Interviewer: How does a binder cover a greasy patch ringed by charges? That is the problem posed by this site on an NYN domain-containing protein from Candidatus Uhrbacteria.

The target is: MQHADQKVGIFIDSQNMYHSARHLFNRRVNFKNILEDAVAGRKLIRAMAYVISTKTEEEQPFFEALEKTGIELREKELIEYASGAKKADWDVGMAIDVVRMLDMLDVVILITGDGDFVPLVDFAQNRGRIVEIMSFGETTSSRLIEAADRFRDLSKEKKRYLFFSHPKHG

The starting minibinder, 80 residues long, is: MTEHERAVDEAYARILAHLERRIREEGVEPTPRQRRHLDEQAEQIYEAMRGDPSLTARLRADPEAFARVWFNALVKAKAQ

This is the structural model for those sequences.
């Protein structure tokens, strides 16, 4: 049950959401509206997005848009190996942040469909926290939906959670 | 060595031991790339604990629970 006095923390798996929206709909995600609906009139303690940057900095306008919304960025540079393989991930870093903040929160809100976060959901719930998930249902792990206290399927309101035009000149 | 540094080393060692036990029990043999990835994740966890006594205390209280979180992050590559 949602109460206005609840302290919420929001943790955004940006790559998962980007890839899901692009795969399903070929659209960009409206994180401002996701944030508004995740907060749902409660006390936002922190909203964090976990992002990966490249040397080309093509993502900088997106990062700036997120910060304008009041979302704090945790940024890693993509590591390119001599083999041509590229690597960066935030799964452990995001999990550490959730664990670090648990005592300050009543509700942990994970913006991801990635079922690899089920143990983190369990971890938070075992410590008395409510865990809510928001993501696109078609690419969300059924185990994650079953584990969470609440799931909101962003695909049911595409006009609210997606942008329907592509920038052509910046 | 400070009391915090000792607590970090203890928590880290216990979490890592639980992780390696789970890898063995699940029959998941990490590739050399996955082992390098594991080492990078381990560094992140260790450094986070060194910088945060409250985090260290939480992880020290139940290292197996966090090892389960870590194990799932590690085996994400098994989808390949």

Designer: In the starting model, its second and third helices cover the target's Val92, Ile96, Val99 and Phe123, with salt bridges around the edge. Every structure and outcome here is computed, and none is measured.

Interviewer: Take the start as the incumbent, the best design so far. What happens with phenylalanine in place of the binder's His37 and glutamate in place of its Lys76?

Designer: Computed binding goes down sharply, with no reliable docking. His37 had a hydrogen bond to target Asp89, and binder Lys76 had salt bridges to target Asp91 and Asp114. Phenylalanine cannot make that bond and glutamate probably repels those acids, so either could be responsible.

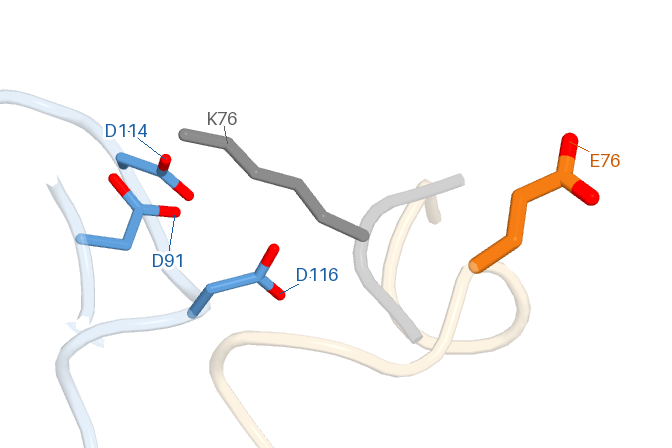
Glutamate in place of binder Lys76 is overlaid on the incumbent's pose near target Asp91, Asp114 and Asp116, with the old side chain gray, the new orange and target residues blue. In every panel, a dashed line is a polar contact in that particular model; the text counts only contacts that most of the models share.

Interviewer: And arginine in place of Ile45, isoleucine in place of Ala48 and glutamine in place of Phe66?

Designer: This mutant is predicted to weaken binding greatly, and its placement is uncertain. The original residues touch target Val92, Ile96 and Val99, respectively. Burying polar groups there is plausibly costly, though crowding at position 48 could also matter.

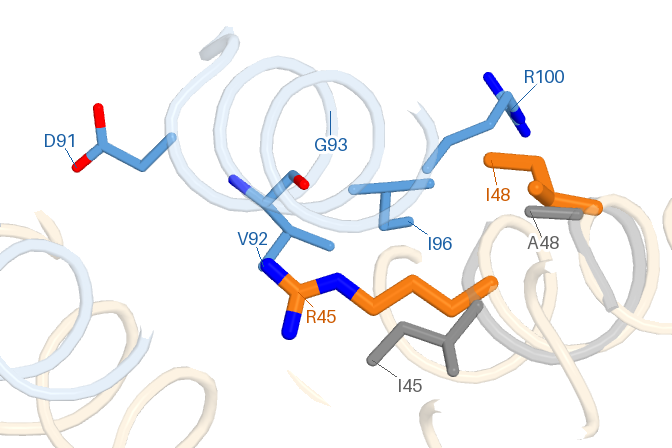
Arginine in place of Ile45 and isoleucine in place of Ala48 are overlaid on the incumbent's pose near target Val92 and Ile96.

Interviewer: What about isoleucine in place of Phe66, alone?

Designer: Computed binding goes up, making this the incumbent. Where the ring touched target Val99, isoleucine reaches Ala95 and Ile96 as well. The smaller hydrophobic side chain may let helix 3 settle differently, as binder Asp62 and Arg68 gain contacts with target Phe123 and Pro119.

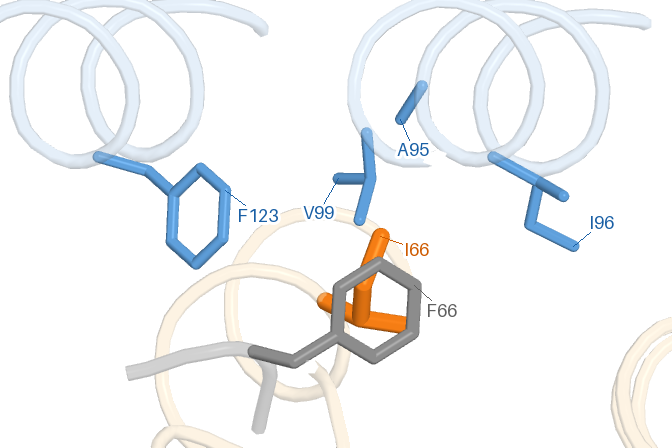
Isoleucine in place of Phe66 appears with target Ala95, Ile96, Val99 and Phe123.

Interviewer: How does aspartate in place of Asn72 fare?

Designer: It is expected to hurt badly, and no convincing complex forms. The asparagine, on helix 3, lies against target Asp116 and hydrogen bonds to its backbone. Aspartate has a similar shape, but lacks the amide donor and would bring a negative charge beside an acid.

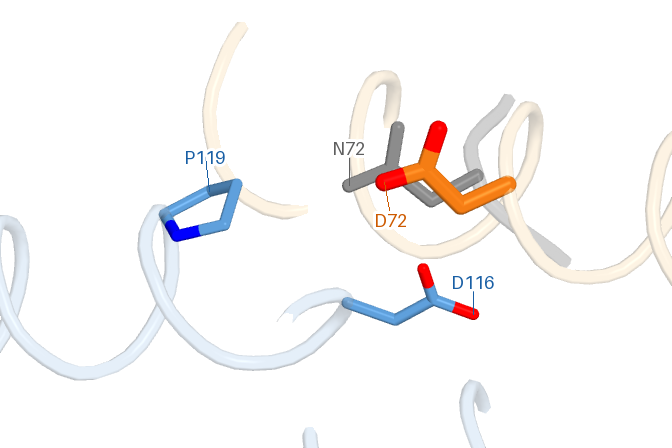
Aspartate in place of Asn72 is shown with target Asp116 and Pro119.

Interviewer: Suppose we put glutamine in place of both Ala48 and Asp52.

Designer: That underperforms by a wide margin in silico. Ala48 sits against target Ile96, which glutamine only grazes. In the binder's loop, Gln52 still touches target Arg100 but cannot keep the salt bridge. Either loss could matter.

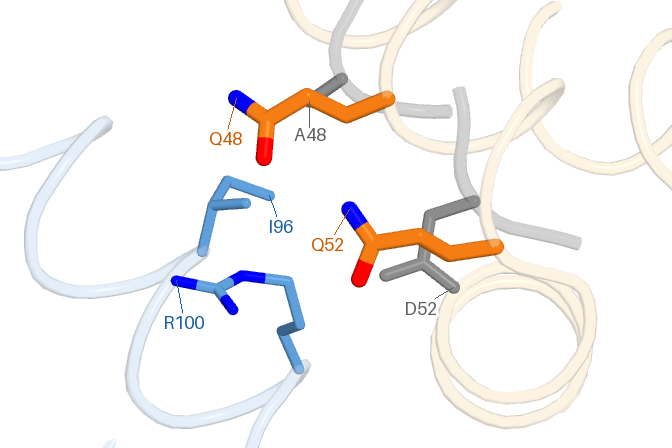
Glutamines in place of Ala48 and Asp52 appear with target Ile96 and Arg100.

Interviewer: What of valine in place of Asp62, with aspartate in place of Ala77?

Designer: The pair is predicted to be strongly deleterious. Valine keeps the contact with target Phe123 but gives up the salt bridge to Arg127. Ala77 only brushed target Lys87, and aspartate finds no lasting partner. A new bridge from binder Lys78 to target Asp89 apparently cannot compensate.

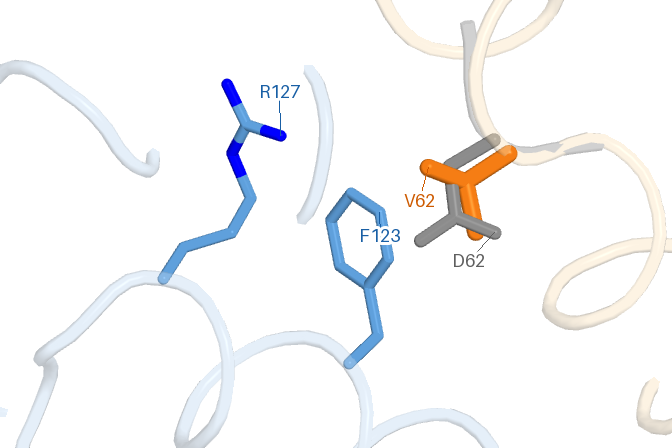
Valine in place of Asp62 is drawn with target Phe123 and Arg127.

Interviewer: And methionine in place of Val69?

Designer: Computed binding goes down. Valine, on helix 3, nestles among target Asp91, Val92, Ala95 and Pro119. Methionine trades Val92 for Phe117, while binder Ile66 and Trp70 lose hydrophobic contacts. The longer chain may push its neighbors off the surface.

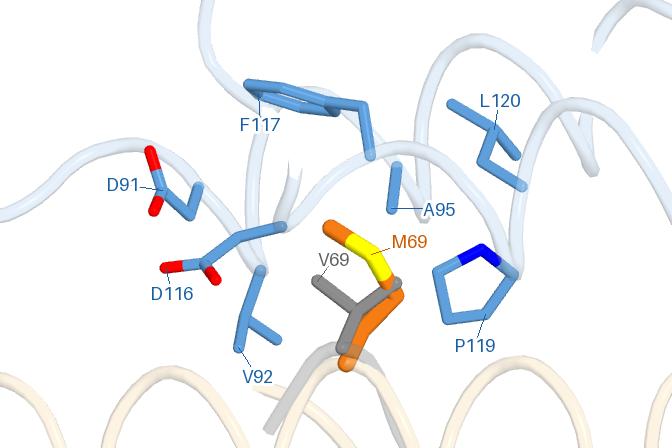
Methionine in place of Val69 appears with target Asp91, Val92, Ala95, Phe117 and Pro119.

Interviewer: On helix 2, what about alanine in place of Arg33 and arginine in place of Gln44?

Designer: This mutant outperforms the incumbent in silico, and both mutations are kept. Arg33 hardly reached target Ala85, and alanine makes no stable contact. Arg44 lies against target Trp90 and Ile96, which glutamine only skimmed. That packing may outweigh the nearby positive charge of the target's Lys76, though the two mutations aren't separated here.

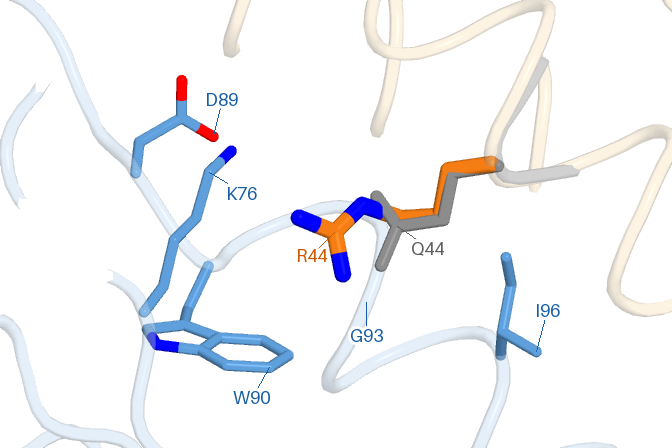
Arginine in place of Gln44 is shown with target Lys76, Trp90 and Ile96.

Interviewer: What does lysine in place of Arg58 do?

Designer: It is predicted to strengthen binding and joins the incumbent. Lysine, on helix 3, keeps the salt bridge to target Asp103 and the contact with Val99, but loses hydrogen bonds to the backbone of Val99 and Arg100. The contacts don't explain the gain.

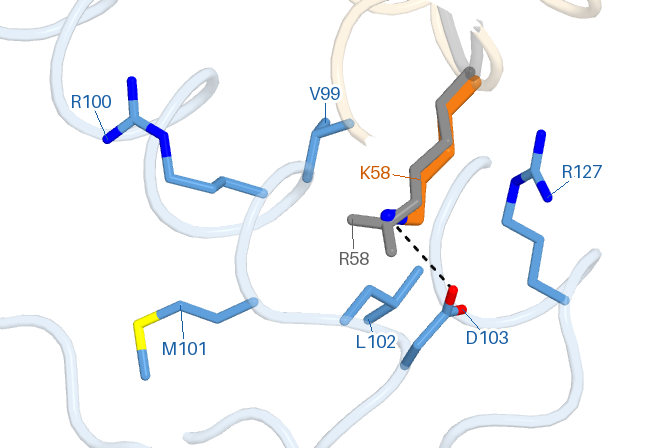
Lysine in place of Arg58 appears with target Val99, Arg100 and Asp103.

Interviewer: How about glutamine in place of Arg44 and phenylalanine in place of Ile66?

Designer: Computed binding goes down steeply. Glutamine loses arginine's packing on target Trp90 and Ile96, and position 66 moves from target Ala95 to Val99. Binder Asp62 and Arg68 also lose their contacts with target Phe123 and Pro119, suggesting that helix 3 sits less well.

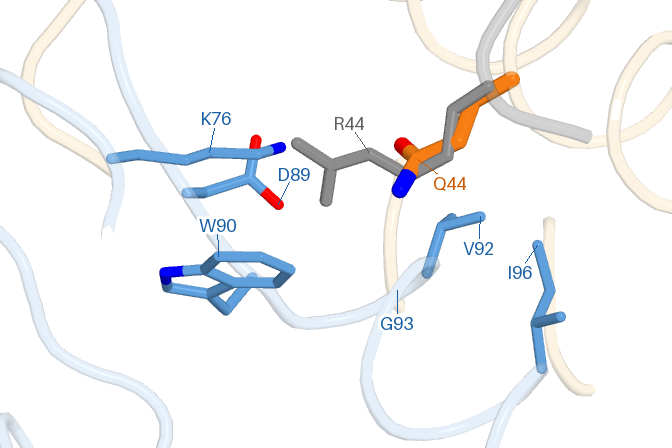
Glutamine in place of Arg44 is drawn with target Lys76, Trp90, Val92 and Ile96.

Interviewer: Consider arginine in place of Pro53, tyrosine in place of Ile66 and arginine in place of the binder's Lys76.

Designer: Together they are expected to hurt severely, leaving no trustworthy pose. Pro53, in the loop, had no regular target contact. Tyrosine brings bulk and a hydroxyl where isoleucine met target Ala95, and arginine may fit poorly where lysine bridged target Asp91, Asp114 and Asp116. The blame can't be assigned.

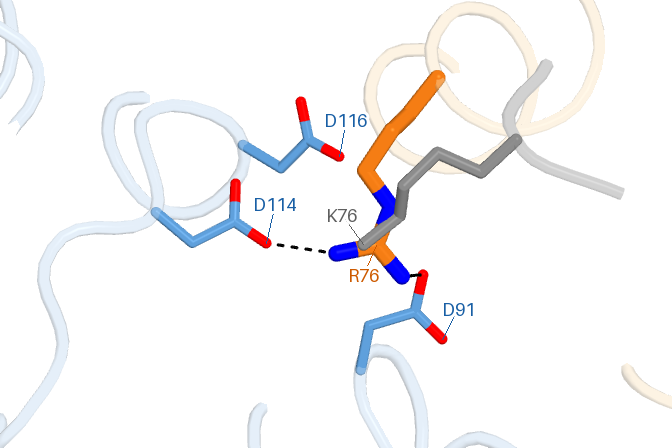
Arginine in place of binder Lys76 is overlaid on the incumbent's pose near target Asp91, Asp114 and Asp116.

Interviewer: And phenylalanine in place of Ile66 by itself?

Designer: It is predicted to weaken binding greatly. The ring touches target Val99 instead of Ala95, and the binder shifts, bringing its Glu40 near target Glu77. Its Arg44 gains a salt bridge to target Asp91, but the ring seems hard to accommodate in this background.

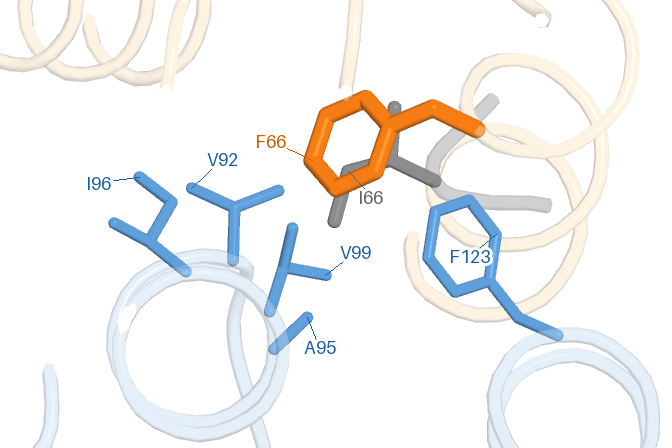
Phenylalanine in place of Ile66 appears with target Ala95, Ile96, Val99 and Phe123.

Interviewer: What happens with tyrosine in place of each of Arg44, Trp70 and Gln80?

Designer: The mutant underperforms heavily in silico. Tyr44 hydrogen bonds to target Arg74 and touches Gly93 and Ile96, but leaves Trp90. Tyr70 still meets target Val92, and position 80 stays peripheral. Binder Ile45 and Ile66 lose contact with target Ile96 and Ala95, which may be the cost.

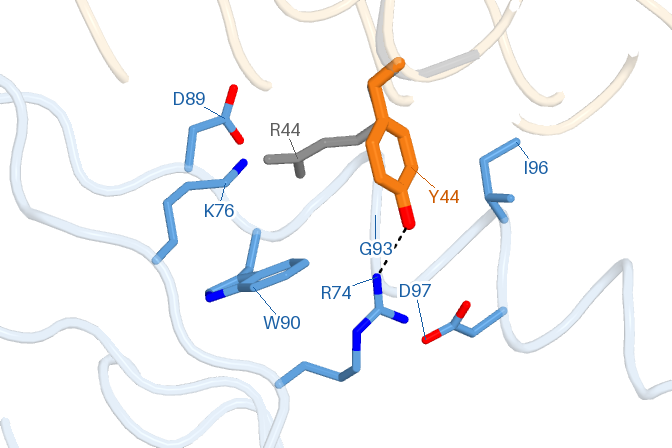
Tyrosine in place of Arg44 is shown with target Arg74, Trp90, Gly93 and Ile96.

Interviewer: What about glutamine in place of Asp52, isoleucine in place of Asp62 and histidine in place of the binder's Lys76?

Designer: That is predicted to be highly deleterious, with no dependable binding mode. Asp62 had rested on target Phe123, Asp52 had paired with target Arg100, and the lysine with the target's aspartate cluster. Glutamine and a mostly neutral histidine probably cannot replace those charge pairs.

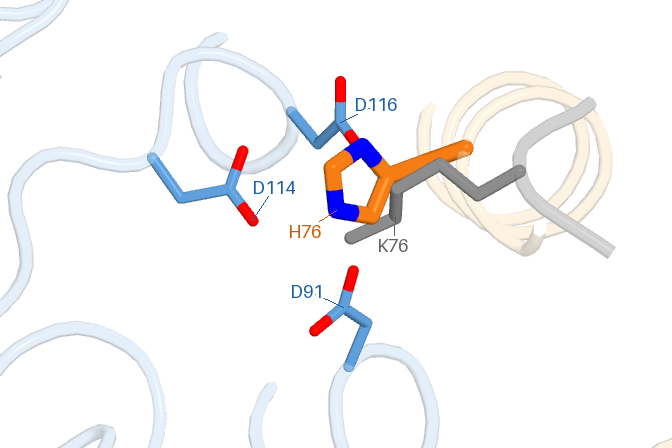
Histidine in place of binder Lys76 is overlaid on the incumbent's pose near target Asp91, Asp114 and Asp116.

Interviewer: And glutamine in place of Arg44, alone?

Designer: Computed binding goes down. Packing against target Trp90 and Ile96 fades, and binder Ile66 leaves target Ala95, although binder Gln41 gains a hydrogen bond to target Asp89. Arginine's longer reach seems useful in this background.

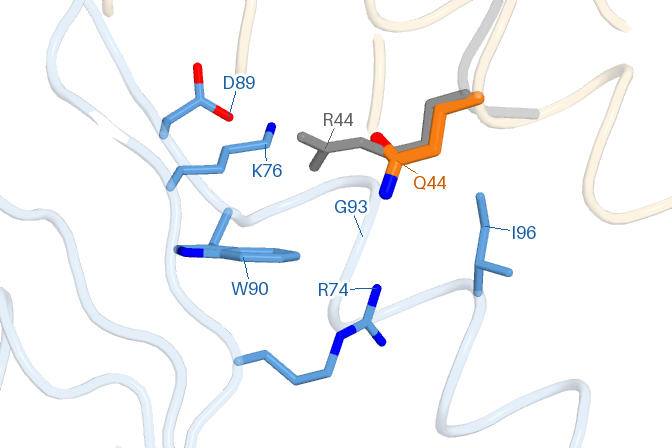
Glutamine in place of Arg44 appears with target Lys76, Trp90, Gly93 and Ile96.

Interviewer: What about glutamine in place of Arg44, isoleucine in place of Pro63 and phenylalanine in place of Ile66?

Designer: The combination is predicted to be beneficial and becomes the incumbent. Proline had no steady partner, whereas Ile63 rests on target Ile96 and Arg100. The binder shifts, and Phe66 extends beyond target Ala95 to Ile96, Val99, Leu120 and Phe123. Gln44 exchanges arginine's contacts for packing on target Val92 and hydrogen bonds to target Lys76 and the Asp89 backbone.

Without Ile63, the same two reversions are strongly deleterious in silico, so that mutation makes the difference here. Its new contacts, or the removal of proline's backbone constraint, may allow a pose that suits the ring.

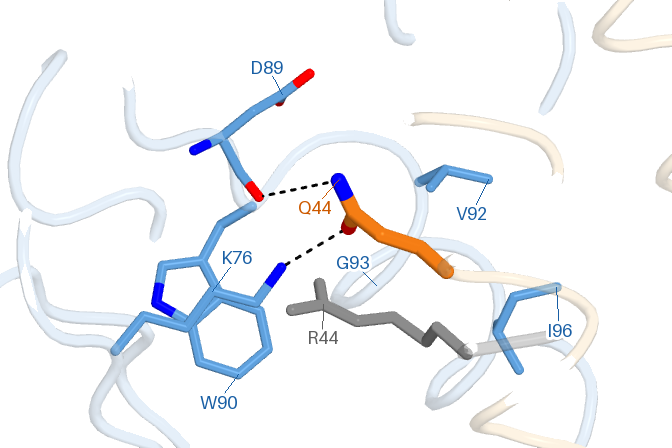
Glutamine in place of Arg44 is drawn with target Lys76, Asp89 and Val92.

Interviewer: Which design comes out best overall?

Designer: That one, which far outperforms the start in silico. It carries alanine in place of Arg33, lysine in place of Arg58 and isoleucine in place of Pro63, with Gln44 and Phe66 restored.

Its sequence is: MTEHERAVDEAYARILAHLERRIREEGVEPTPAQRRHLDEQAEQIYEAMRGDPSLTAKLRADIEAFARVWFNALVKAKAQ

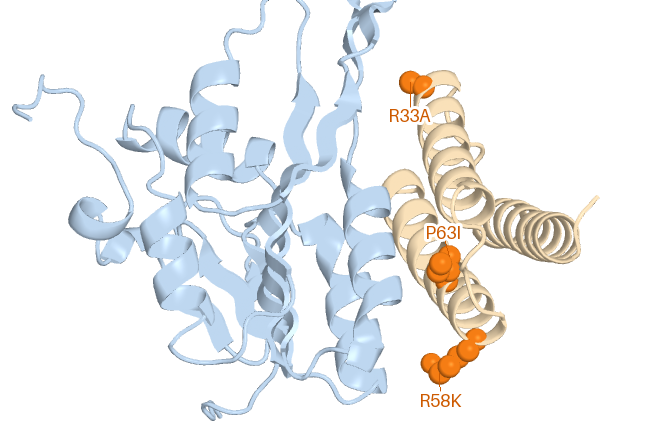
The final complex shows the target in pale blue and the binder in pale orange, with side chains that differ from the start as orange spheres.

Interviewer: So what does this target want from a binder?

Designer: The predictions favor a hydrophobic center, with binder Ile45, Ile63 and Phe66 covering target Val92, Ala95, Ile96, Val99, Leu120 and Phe123, flanked by the binder's Trp70 and a compact Val69. The preferred shapes depend on one another. With Pro63, the models favor Ile66 and Arg44, while with Ile63, Phe66 and a hydrogen-bonding Gln44 fit well.

Around the rim, they favor designs that keep complementary charges: binder Glu40, Asp52 and Asp62 facing target Lys87, Arg100 and Arg127, and binder Lys58 facing target Asp103. They also favor retaining the binder's Asn72 and Lys76, though the evidence for that lysine, as for Asp52 and Asp62, comes only from combined mutations.

They disfavor an acid at binder position 72, methionine at 69, and combinations that put polar groups in the hydrophobic center or strip the rim of its salt bridges.